Interviewer: The target is the bacterial addiction module toxin RelE: MYQIFRTTSFKKDYKKLSQKNKNILKELIIKLANNETLEEKYKDHKLIGDYLGCRECHVKPDLLLIYRIDNQVLELALVRIGNHSDLF

The starting binder is this nanobody: DVQLVESGGGLVQPGGSLRLSCAASGRLFIIGSMGWFRQAPGKEREFIGAINWNDGSTYYALSEKGRFTISRDNSKNTLYLQMNSLRPEDTAVYYCAAAIVGIEDESDVDYWGQGTLVTVSS

Modelled complex:
Amino acid sequence: MYQIFRTTSFKKDYKKLSQKNKNILKELIIKLANNETLEEKYKDHKLIGDYLGCRECHVKPDLLLIYRIDNQVLELALVRIGNHSDLF
Amino acid sequence: DVQLVESGGGLVQPGGSLRLSCAASGRLFIIGSMGWFRQAPGKEREFIGAINWNDGSTYYALSEKGRFTISRDNSKNTLYLQMNSLRPEDTAVYYCAAAIVGIEDESDVDYWGQGTLVTVSS
């Protein structure tokens, strides 16, 4: 189980989301915080380059969560949320 | 899932102080922040302030005038609201709230307590 942490960028990204997308995102956050194995539809994978150490998963086809797990302190860091063009 | 139980409400004289408690239980690891709201008779529920659970930092509604202090006891999973210099207009039902992400208004809240009544009257 992981404790939730939010970056400043994530807080700004999150405010832009519709309530429907916020609700969908929260379901995924609960799965990640509980260390659940994600279904293939989420296309969860590691990132490289500017997001080294982070992972990306698809909340929806056009809504991406960038996150990071720190197992030493049991933390789920929410880094960014948005569409591909906004995040890359 | 997550349960929140408020206590400490009651009758208090103007100028008095009161400390509310909110005991949290259940899947608390998913909670990013907890906070307090209140609803006076005939008014909308209003945000008082919240605490970020990971680092313990607090923040308050812009309308808050500095009479209320939010704190926590991590060992007991308990949130507190210390209210000082109470006035009749502070009479309201006070609600404990928890959110997976963060709280700025009631639409952010994922879990509510049942509320505890505070009456400020001479």
């Amino acid at each position: 189980m992981y404790q939730i942490f939010r970056t400043t960028s994530f807080k700004k990204d999150y405010k832009k989301l519709s309530q429907k997308n916020k609700n969908i995102l929260k379901e995924l956050i609960i799965k990640l915080a509980n260390n659940e194995t994600l279904e293939e539809k989420y296309k969860d994978h590691k990132l490289i380059g500017d997001y080294l150490g982070c992972r990306e998963c698809h909340v929806k086809p056009d809504l991406l969560l960038i996150y990071r797990i720190d197992n030493q302190v049991l933390e789920l860091a929410l880094v960014r949320i948005g569409n591909h063009s906004d995040l890359f | 899932d997550v349960q929140l139980v408020e206590s400490g409400g009651g009758l208090v004289q103007p100028g008095g102080s009161l400390r509310l408690s909110c005991a949290a239980s259940g899947r608390l690891f998913i909670i990013g922040s907890m906070g307090w709201f209140r609803q006076a008779p005939g008014k909308e529920r209003e945000f008082i302030g919240a605490i970020n659970w990971n680092d313990g930092s607090t923040y308050y509604a812009l309308s808050e005038k500095g009479r209320f202090t939010i704190s926590r006891d991590n060992s007991k999973n308990t949130l507190y609201l210390q209210m000082n210099s109470l006035r009749p207009e502070d009479t309201a039902v006070y609600y404990c709230a928890a959110a997976i992400v963060g709280i700025e208004d009631e639409s952010d809240v994922d879990y509510w307590g049942q509320g505890t009544l505070v009456t400020v009257s001479s």

Where do they meet?

Designer: The nanobody covers a target strand bearing Arg6 and neighboring helices, where hydrophobic residues lie among lysines. Its CDR1 and CDR2 loops approach the strand, while CDR3 reaches across the helices. Numbering is sequential along each chain, with no antibody scheme. All structures and binding changes here are computational predictions, not observations.

Interviewer: What do Glu104Ile and Ser107Asp do in CDR3?

Designer: They are predicted to diminish binding. Binder Glu104 originally forms a salt bridge with target Lys15, and Ser107 grazes target Gln19. The variant cannot be placed reliably, so its contacts offer no explanation. The parent sequence, meaning the best design so far, stays as it is.

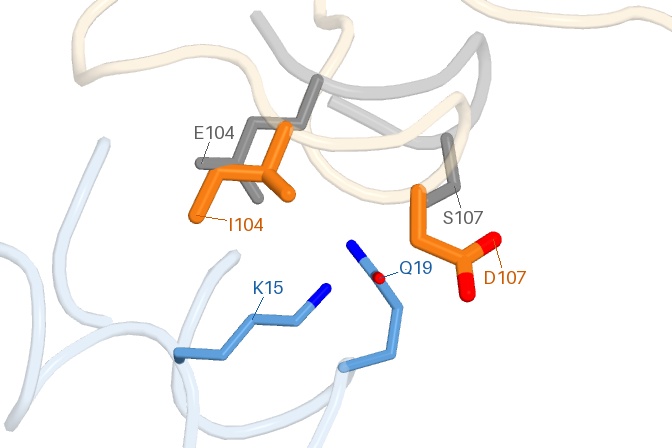
Glu104Ile and Ser107Asp near target Lys15 and Gln19, with old side chains gray, new ones orange and target residues blue. Only one of the repeated predictions is pictured each time, with dashes for its possible hydrogen bonds; some don't hold up in repeat predictions, and the text doesn't count them.

Interviewer: What about Phe29Trp in CDR1?

Designer: It is about level by the score and is not kept. Phenylalanine rests against target Met1, Ala33 and Asn34; tryptophan retains Met1 and hydrogen-bonds to Asn34. Elsewhere, binder Asn54 gains contact with target Gln3 while the Lys15 salt bridge disappears, so gains and losses may cancel.

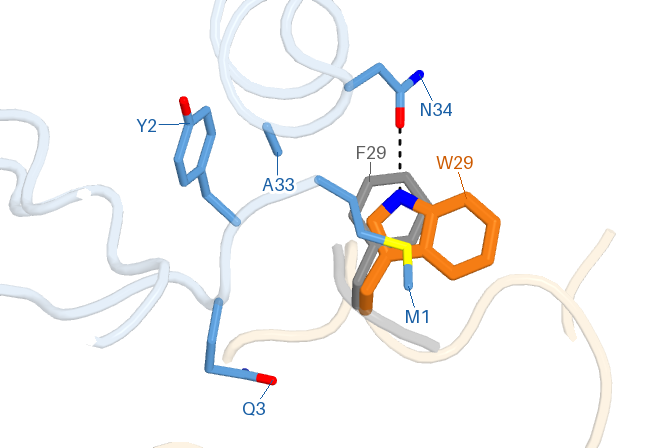
Phe29Trp beside target Met1, Ala33 and Asn34.

Interviewer: And Ser107Thr?

Designer: Predicted binding is essentially unchanged, so serine stays. Threonine adds a methyl group but still only brushes target Gln19. A new contact between binder Val101 and target Phe10 brings no evident benefit.

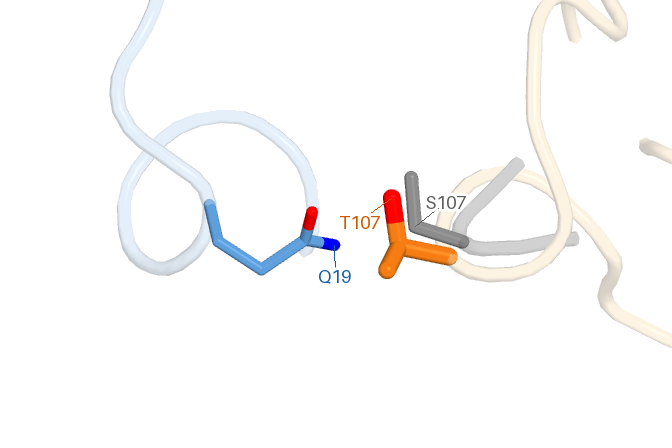
Ser107Thr beside target Gln19.

Interviewer: Suppose a step combines Phe29His with Val101Leu in CDR3.

Designer: That is superior by the score and becomes the parent sequence. Histidine keeps target Met1 and Ala33 close and hydrogen-bonds to Asn34. Valine touches target Arg6 and Tyr14, whereas the longer leucine also reaches Phe10, Lys26 and Ile29. Backbone hydrogen bonds shift too: binder position 101 loses its bond to target Arg6, binder Ile31 loses its bond to Gln3, and binder Asp108 gains one to Lys26. Better filling of a hydrophobic patch is a plausible cause, but neither mutation is isolated.

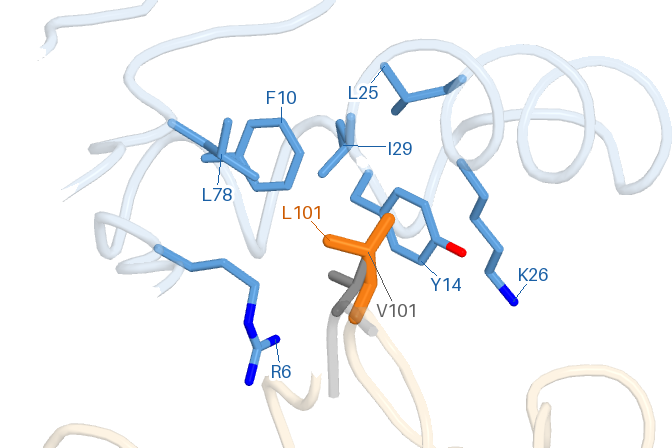
Val101Leu among target Arg6, Phe10, Tyr14, Lys26 and Ile29.

Interviewer: How does Ser33Glu fare in CDR1?

Designer: It roughly ties by the score and is set aside. Serine hardly reaches target Arg6, while glutamate lies against it and forms a salt bridge. However, binder Asn52 loses its hydrogen bond to that arginine, so one interaction may simply replace another.

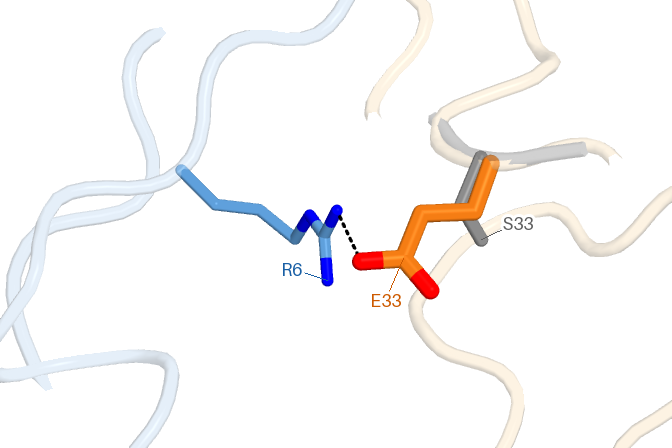
Ser33Glu beside target Arg6.

Interviewer: What happens with Ile100Val in CDR3?

Designer: Predicted binding holds about steady. Isoleucine contacts target Lys26 and Ile30, and the smaller valine contacts target Ile29 and Ile30. This surface seems to accept either branched hydrophobic side chain. The parent sequence keeps isoleucine.

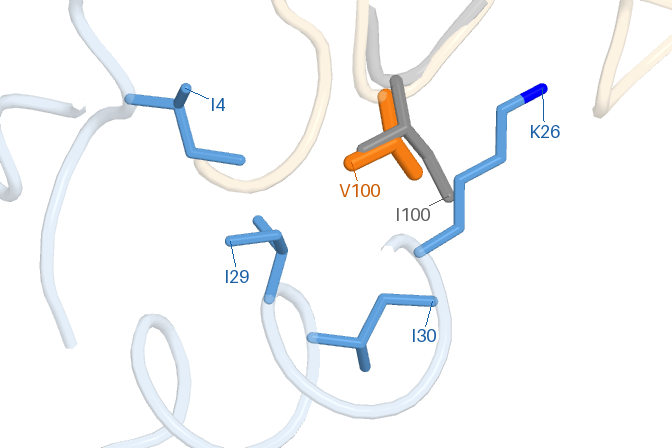
Ile100Val near target Lys26, Ile29 and Ile30.

Interviewer: And His29Phe together with Glu104Arg?

Designer: The pair is far inferior by the score and is dropped. In the parent sequence, His29 hydrogen-bonds to target Asn34 and Glu104 pairs with target Lys15. Arginine would put a positive charge near that lysine, so repulsion is a reasonable guess, but there is no dependable model of this complex to support it.

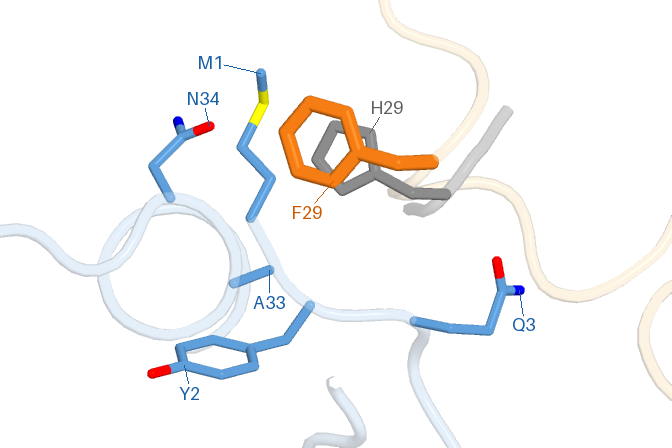
His29Phe near target Met1, Ala33 and Asn34.

Interviewer: What about the CDR3 neighbors Leu101Tyr and Gly102Asp?

Designer: They are predicted to diminish binding, and neither is kept. Binder Leu101 sits in the hydrophobic patch, with Gly102 skimming target Arg6 and Tyr14. Tyrosine adds bulk, and aspartate adds charge while restricting the backbone. Either could interfere, but the variant's placement is too uncertain to tell.

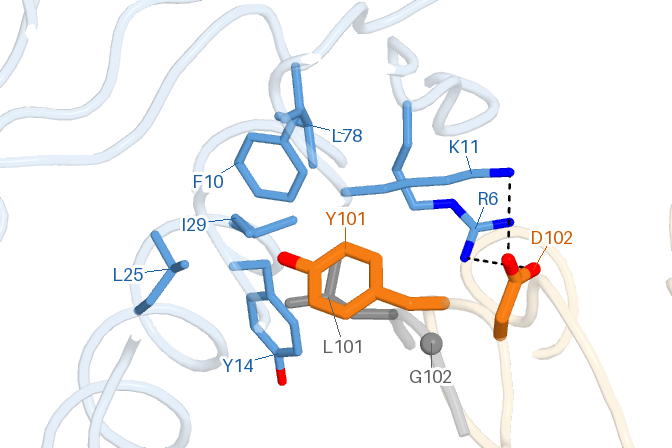
Leu101Tyr and Gly102Asp near target Arg6, Phe10 and Tyr14.

Interviewer: What does Gly32Thr do in CDR1?

Designer: It is predicted to boost binding greatly and joins the parent sequence. Glycine has no side chain and scarcely meets target Arg6. Threonine nestles against target Ile4 and Arg6 and hydrogen-bonds to the arginine, while binder Leu101 gains a backbone hydrogen bond to Arg6. A compact residue bearing both a methyl and a hydroxyl seems well matched to this partly hydrophobic, partly polar spot.

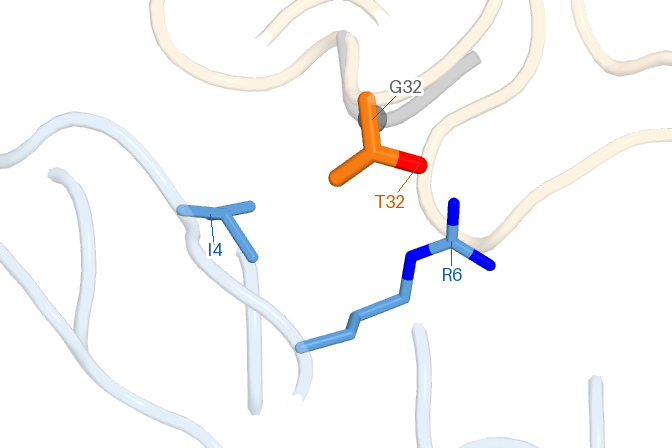
Gly32Thr beside target Ile4 and Arg6.

Interviewer: How do Thr32Ala and Leu101Val compare with that?

Designer: They are far inferior by the score and are discarded. Alanine still touches target Ile4 but loses both contact and hydrogen bonding with Arg6. Valine keeps the backbone bond to Arg6 but no longer reaches target Leu25 or Ile29. Both mutations trim the interface, and their shares of the loss cannot be separated.

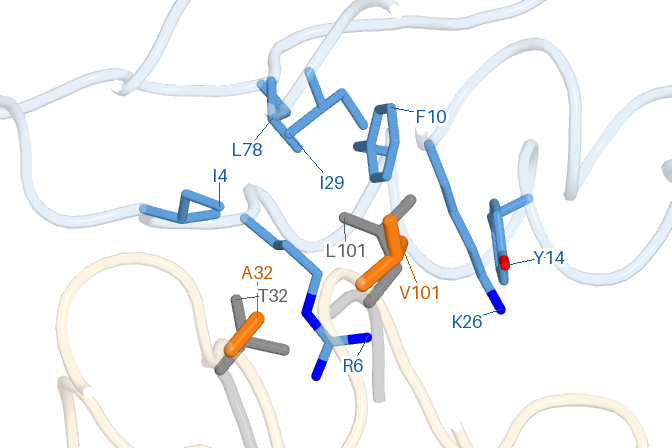
Leu101Val and Thr32Ala with target Ile4, Arg6, Phe10, Tyr14 and Ile29.

Interviewer: And Thr32Trp alone?

Designer: It is predicted to diminish binding sharply, so threonine stays. Tryptophan touches target Ile4 but gives up Arg6, and the nanobody shifts. Binder His29 loses target Ala33, and binder Leu101 loses Leu25 and Lys26. The large ring probably cannot fit without disturbing other parts of the interface.

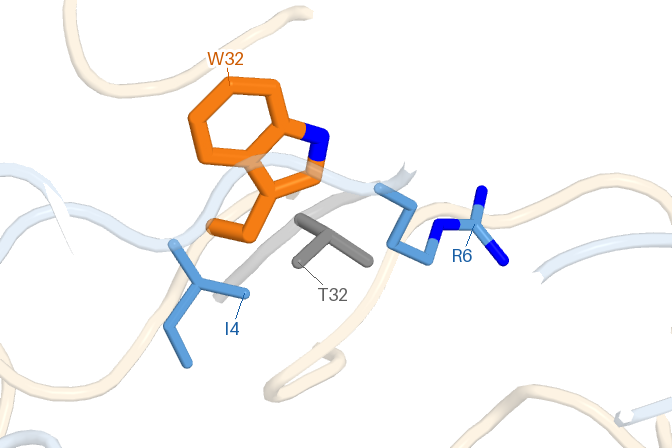
Thr32Trp beside target Ile4 and Arg6.

Interviewer: What comes of His29Val with Ile100Phe?

Designer: This step is far inferior by the score and is not carried forward. Valine touches target Met1 and Ile4, losing histidine's contacts with Tyr2, Ala33 and Asn34. The nanobody moves, and its Phe100 leaves target Ile30 for the patch around Phe10 and Tyr14. Binder Thr32 loses its packing and Leu101 its backbone bond to target Arg6. New contacts, including a salt bridge from binder Arg27 to target Glu27, apparently fail to compensate.

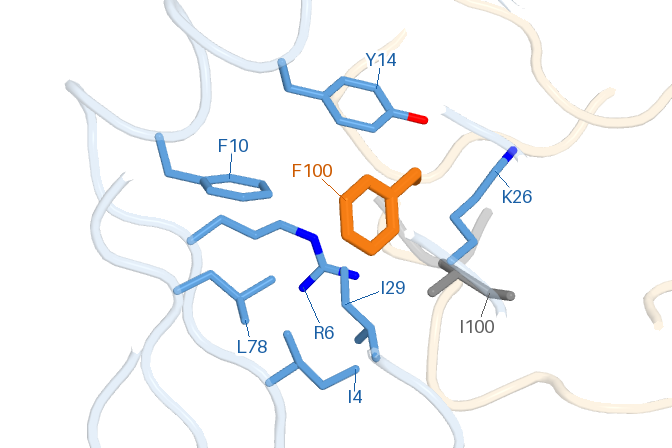
Ile100Phe among target Arg6, Phe10, Tyr14, Lys26 and Ile29.

Interviewer: And His29Ile with Ser33Gln?

Designer: Together they are predicted to diminish binding greatly, and both are dropped. Isoleucine meets target Gln3 in place of histidine's partners. Binder Ser33 hydrogen-bonds to target Arg6 in the current parent sequence, whereas glutamine only grazes it. Either loss could matter, even though binder Arg27 picks up a hydrogen bond to target Asn34.

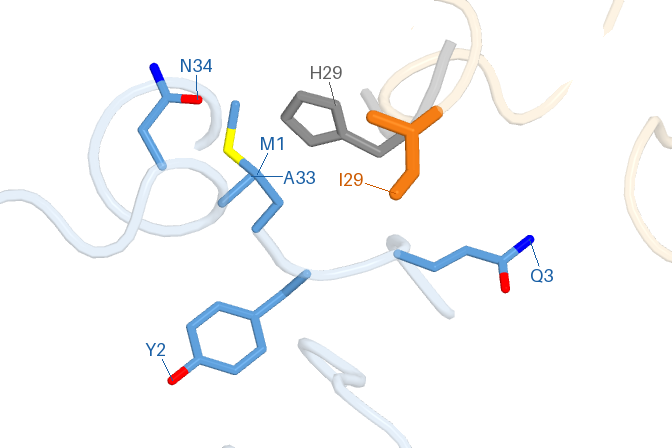
His29Ile near target Met1, Tyr2, Gln3, Ala33 and Asn34.

Interviewer: What about Thr32Ala with Glu104Gln?

Designer: By the score, that is far inferior, so the parent sequence stands. Alanine touches target Ile4 and Arg6 but lacks threonine's hydrogen bond. Glutamine still lies against target Lys15 but cannot form a salt bridge. Since packing survives at both positions, the lost polar interactions are the likely cause, though this step does not separate them.

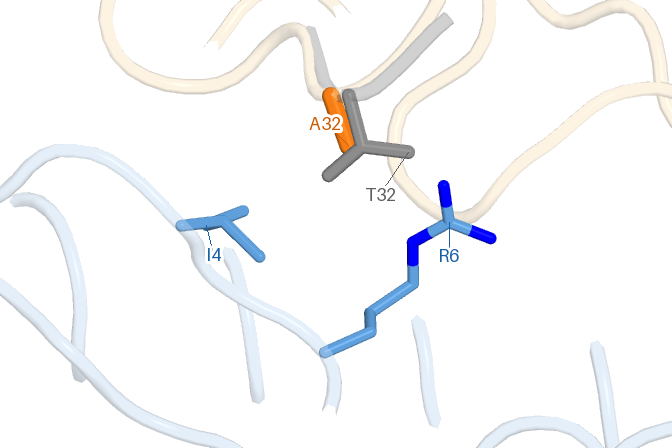
Thr32Ala beside target Ile4 and Arg6.

Interviewer: How does Asp108Ile fare in CDR3?

Designer: It is predicted to diminish binding severely and is rejected. Aspartate has a backbone hydrogen bond with target Lys26, while isoleucine leans on Tyr14 instead. Binder Thr32 also loses packing against target Arg6, Leu101 loses target Phe10, and the Lys15 salt bridge breaks. Aspartate may help hold the loop in a suitable shape beside this lysine-rich surface.

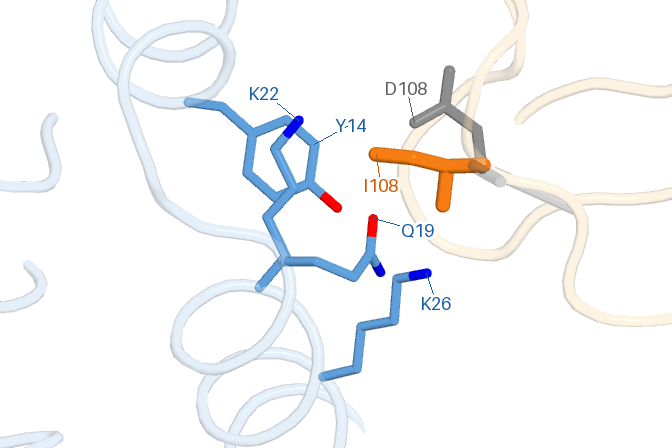
Asp108Ile near target Tyr14, Gln19, Lys22 and Lys26.

Interviewer: And Glu104Asp?

Designer: It is comparable by the score, and glutamate stays. The shorter aspartate hardly reaches target Lys15 and loses the salt bridge. That suggests the bridge itself contributes little, as is common for charge pairs exposed to water.

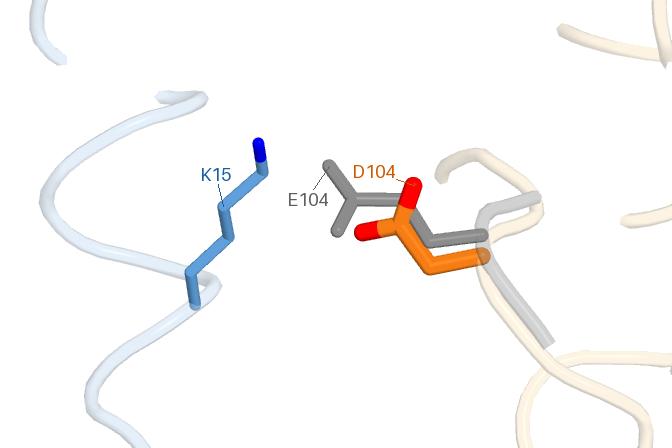
Glu104Asp beside target Lys15.

Interviewer: What if Thr32Tyr accompanies Asp108Ile?

Designer: The combination is far inferior by the score and is left behind. Tyrosine rests on target Arg6 without threonine's hydrogen bond or Ile4 contact. Isoleucine touches target Tyr14 and this time keeps the backbone bond to Lys26, but contacts with target Ala33 and Leu25 and the Lys15 salt bridge are lost. Asp108Ile is already costly alone, so tyrosine's own effect is unclear.

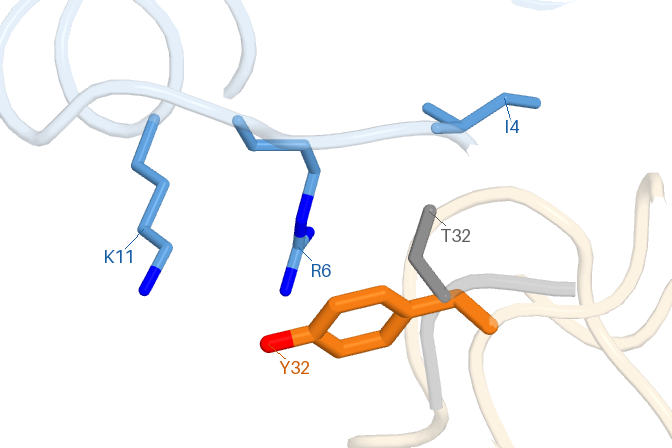
Thr32Tyr near target Ile4, Arg6 and Lys11.

Interviewer: What about Ser33Glu with Asn52Asp in CDR2?

Designer: They are predicted to boost binding, and both enter the parent sequence. Serine and asparagine each hydrogen-bond to target Arg6; their acidic replacements each form a salt bridge with it, and Asp52 also pairs with target Lys11. Binder His29 gains a backbone-to-backbone hydrogen bond with target Ile4. Ser33Glu alone is neutral in an earlier parent sequence, so the benefit may come from Asp52 or from the acids acting together.

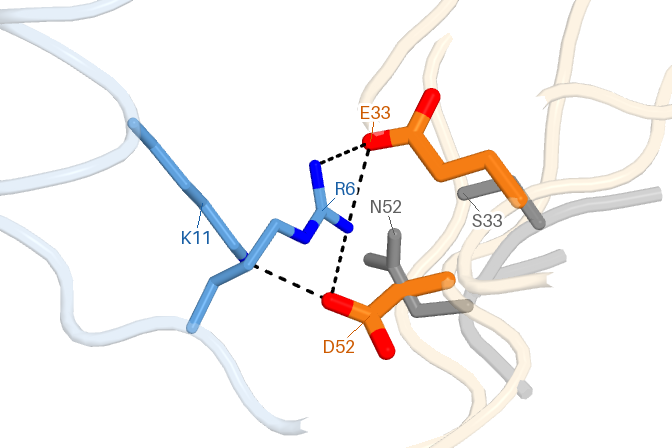
Asn52Asp and Ser33Glu beside target Arg6 and Lys11.

Interviewer: And His29Phe with Glu104Gln?

Designer: Predicted binding is about the same, and neither is adopted. Phenylalanine touches target Met1 and Ala33, without histidine's hydrogen bonds to Ile4 and Asn34. Glutamine lies against target Lys15, as glutamate does in this parent sequence. This tolerance hints that Glu104Arg and Thr32Ala drive the earlier losses in which these mutations take part, although the backgrounds differ.

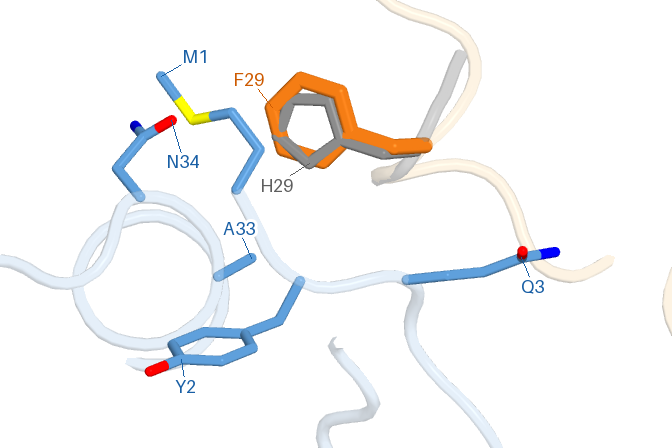
His29Phe near target Met1, Tyr2, Ala33 and Asn34.

Interviewer: Which design comes out best overall?

Designer: The one carrying Phe29His, Gly32Thr, Ser33Glu, Asn52Asp and Val101Leu. It is far superior to the start by the score, and its interface is modelled with confidence. Its sequence is: DVQLVESGGGLVQPGGSLRLSCAASGRLHIITEMGWFRQAPGKEREFIGAIDWNDGSTYYALSEKGRFTISRDNSKNTLYLQMNSLRPEDTAVYYCAAAILGIEDESDVDYWGQGTLVTVSS

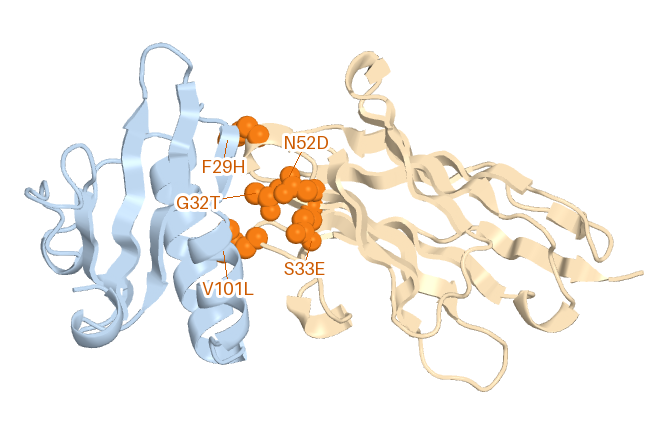
The whole final complex, with the target pale blue, the binder pale orange and side chains that differ from the start as orange spheres.

Interviewer: So what does this target want from a binder?

Designer: The predictions favor surrounding target Arg6 with polar partners. The clearest case is threonine at binder position 32, which hydrogen-bonds to it while touching target Ile4. Acids at binder positions 33 and 52, taken together, complement target Arg6 and Lys11.

They also favor leucine at binder position 101, against target Phe10, Tyr14, Leu25 and Ile29, with isoleucine or valine at 100. Binder Asp108 and Asp110 form salt bridges with target Lys22 and Lys26 in the final model, though Asp110 is never varied. Binder position 29 appears to prefer an aromatic ring, while 104 tolerates glutamate, aspartate or glutamine.

The predictions argue most directly against tryptophan at 32 and isoleucine at 108. With less certainty, because the mutations come in pairs, they disfavor alanine or tyrosine at 32, valine or isoleucine at 29, aromatic rings at 100 or 101, and arginine at 104, where it would face a target lysine.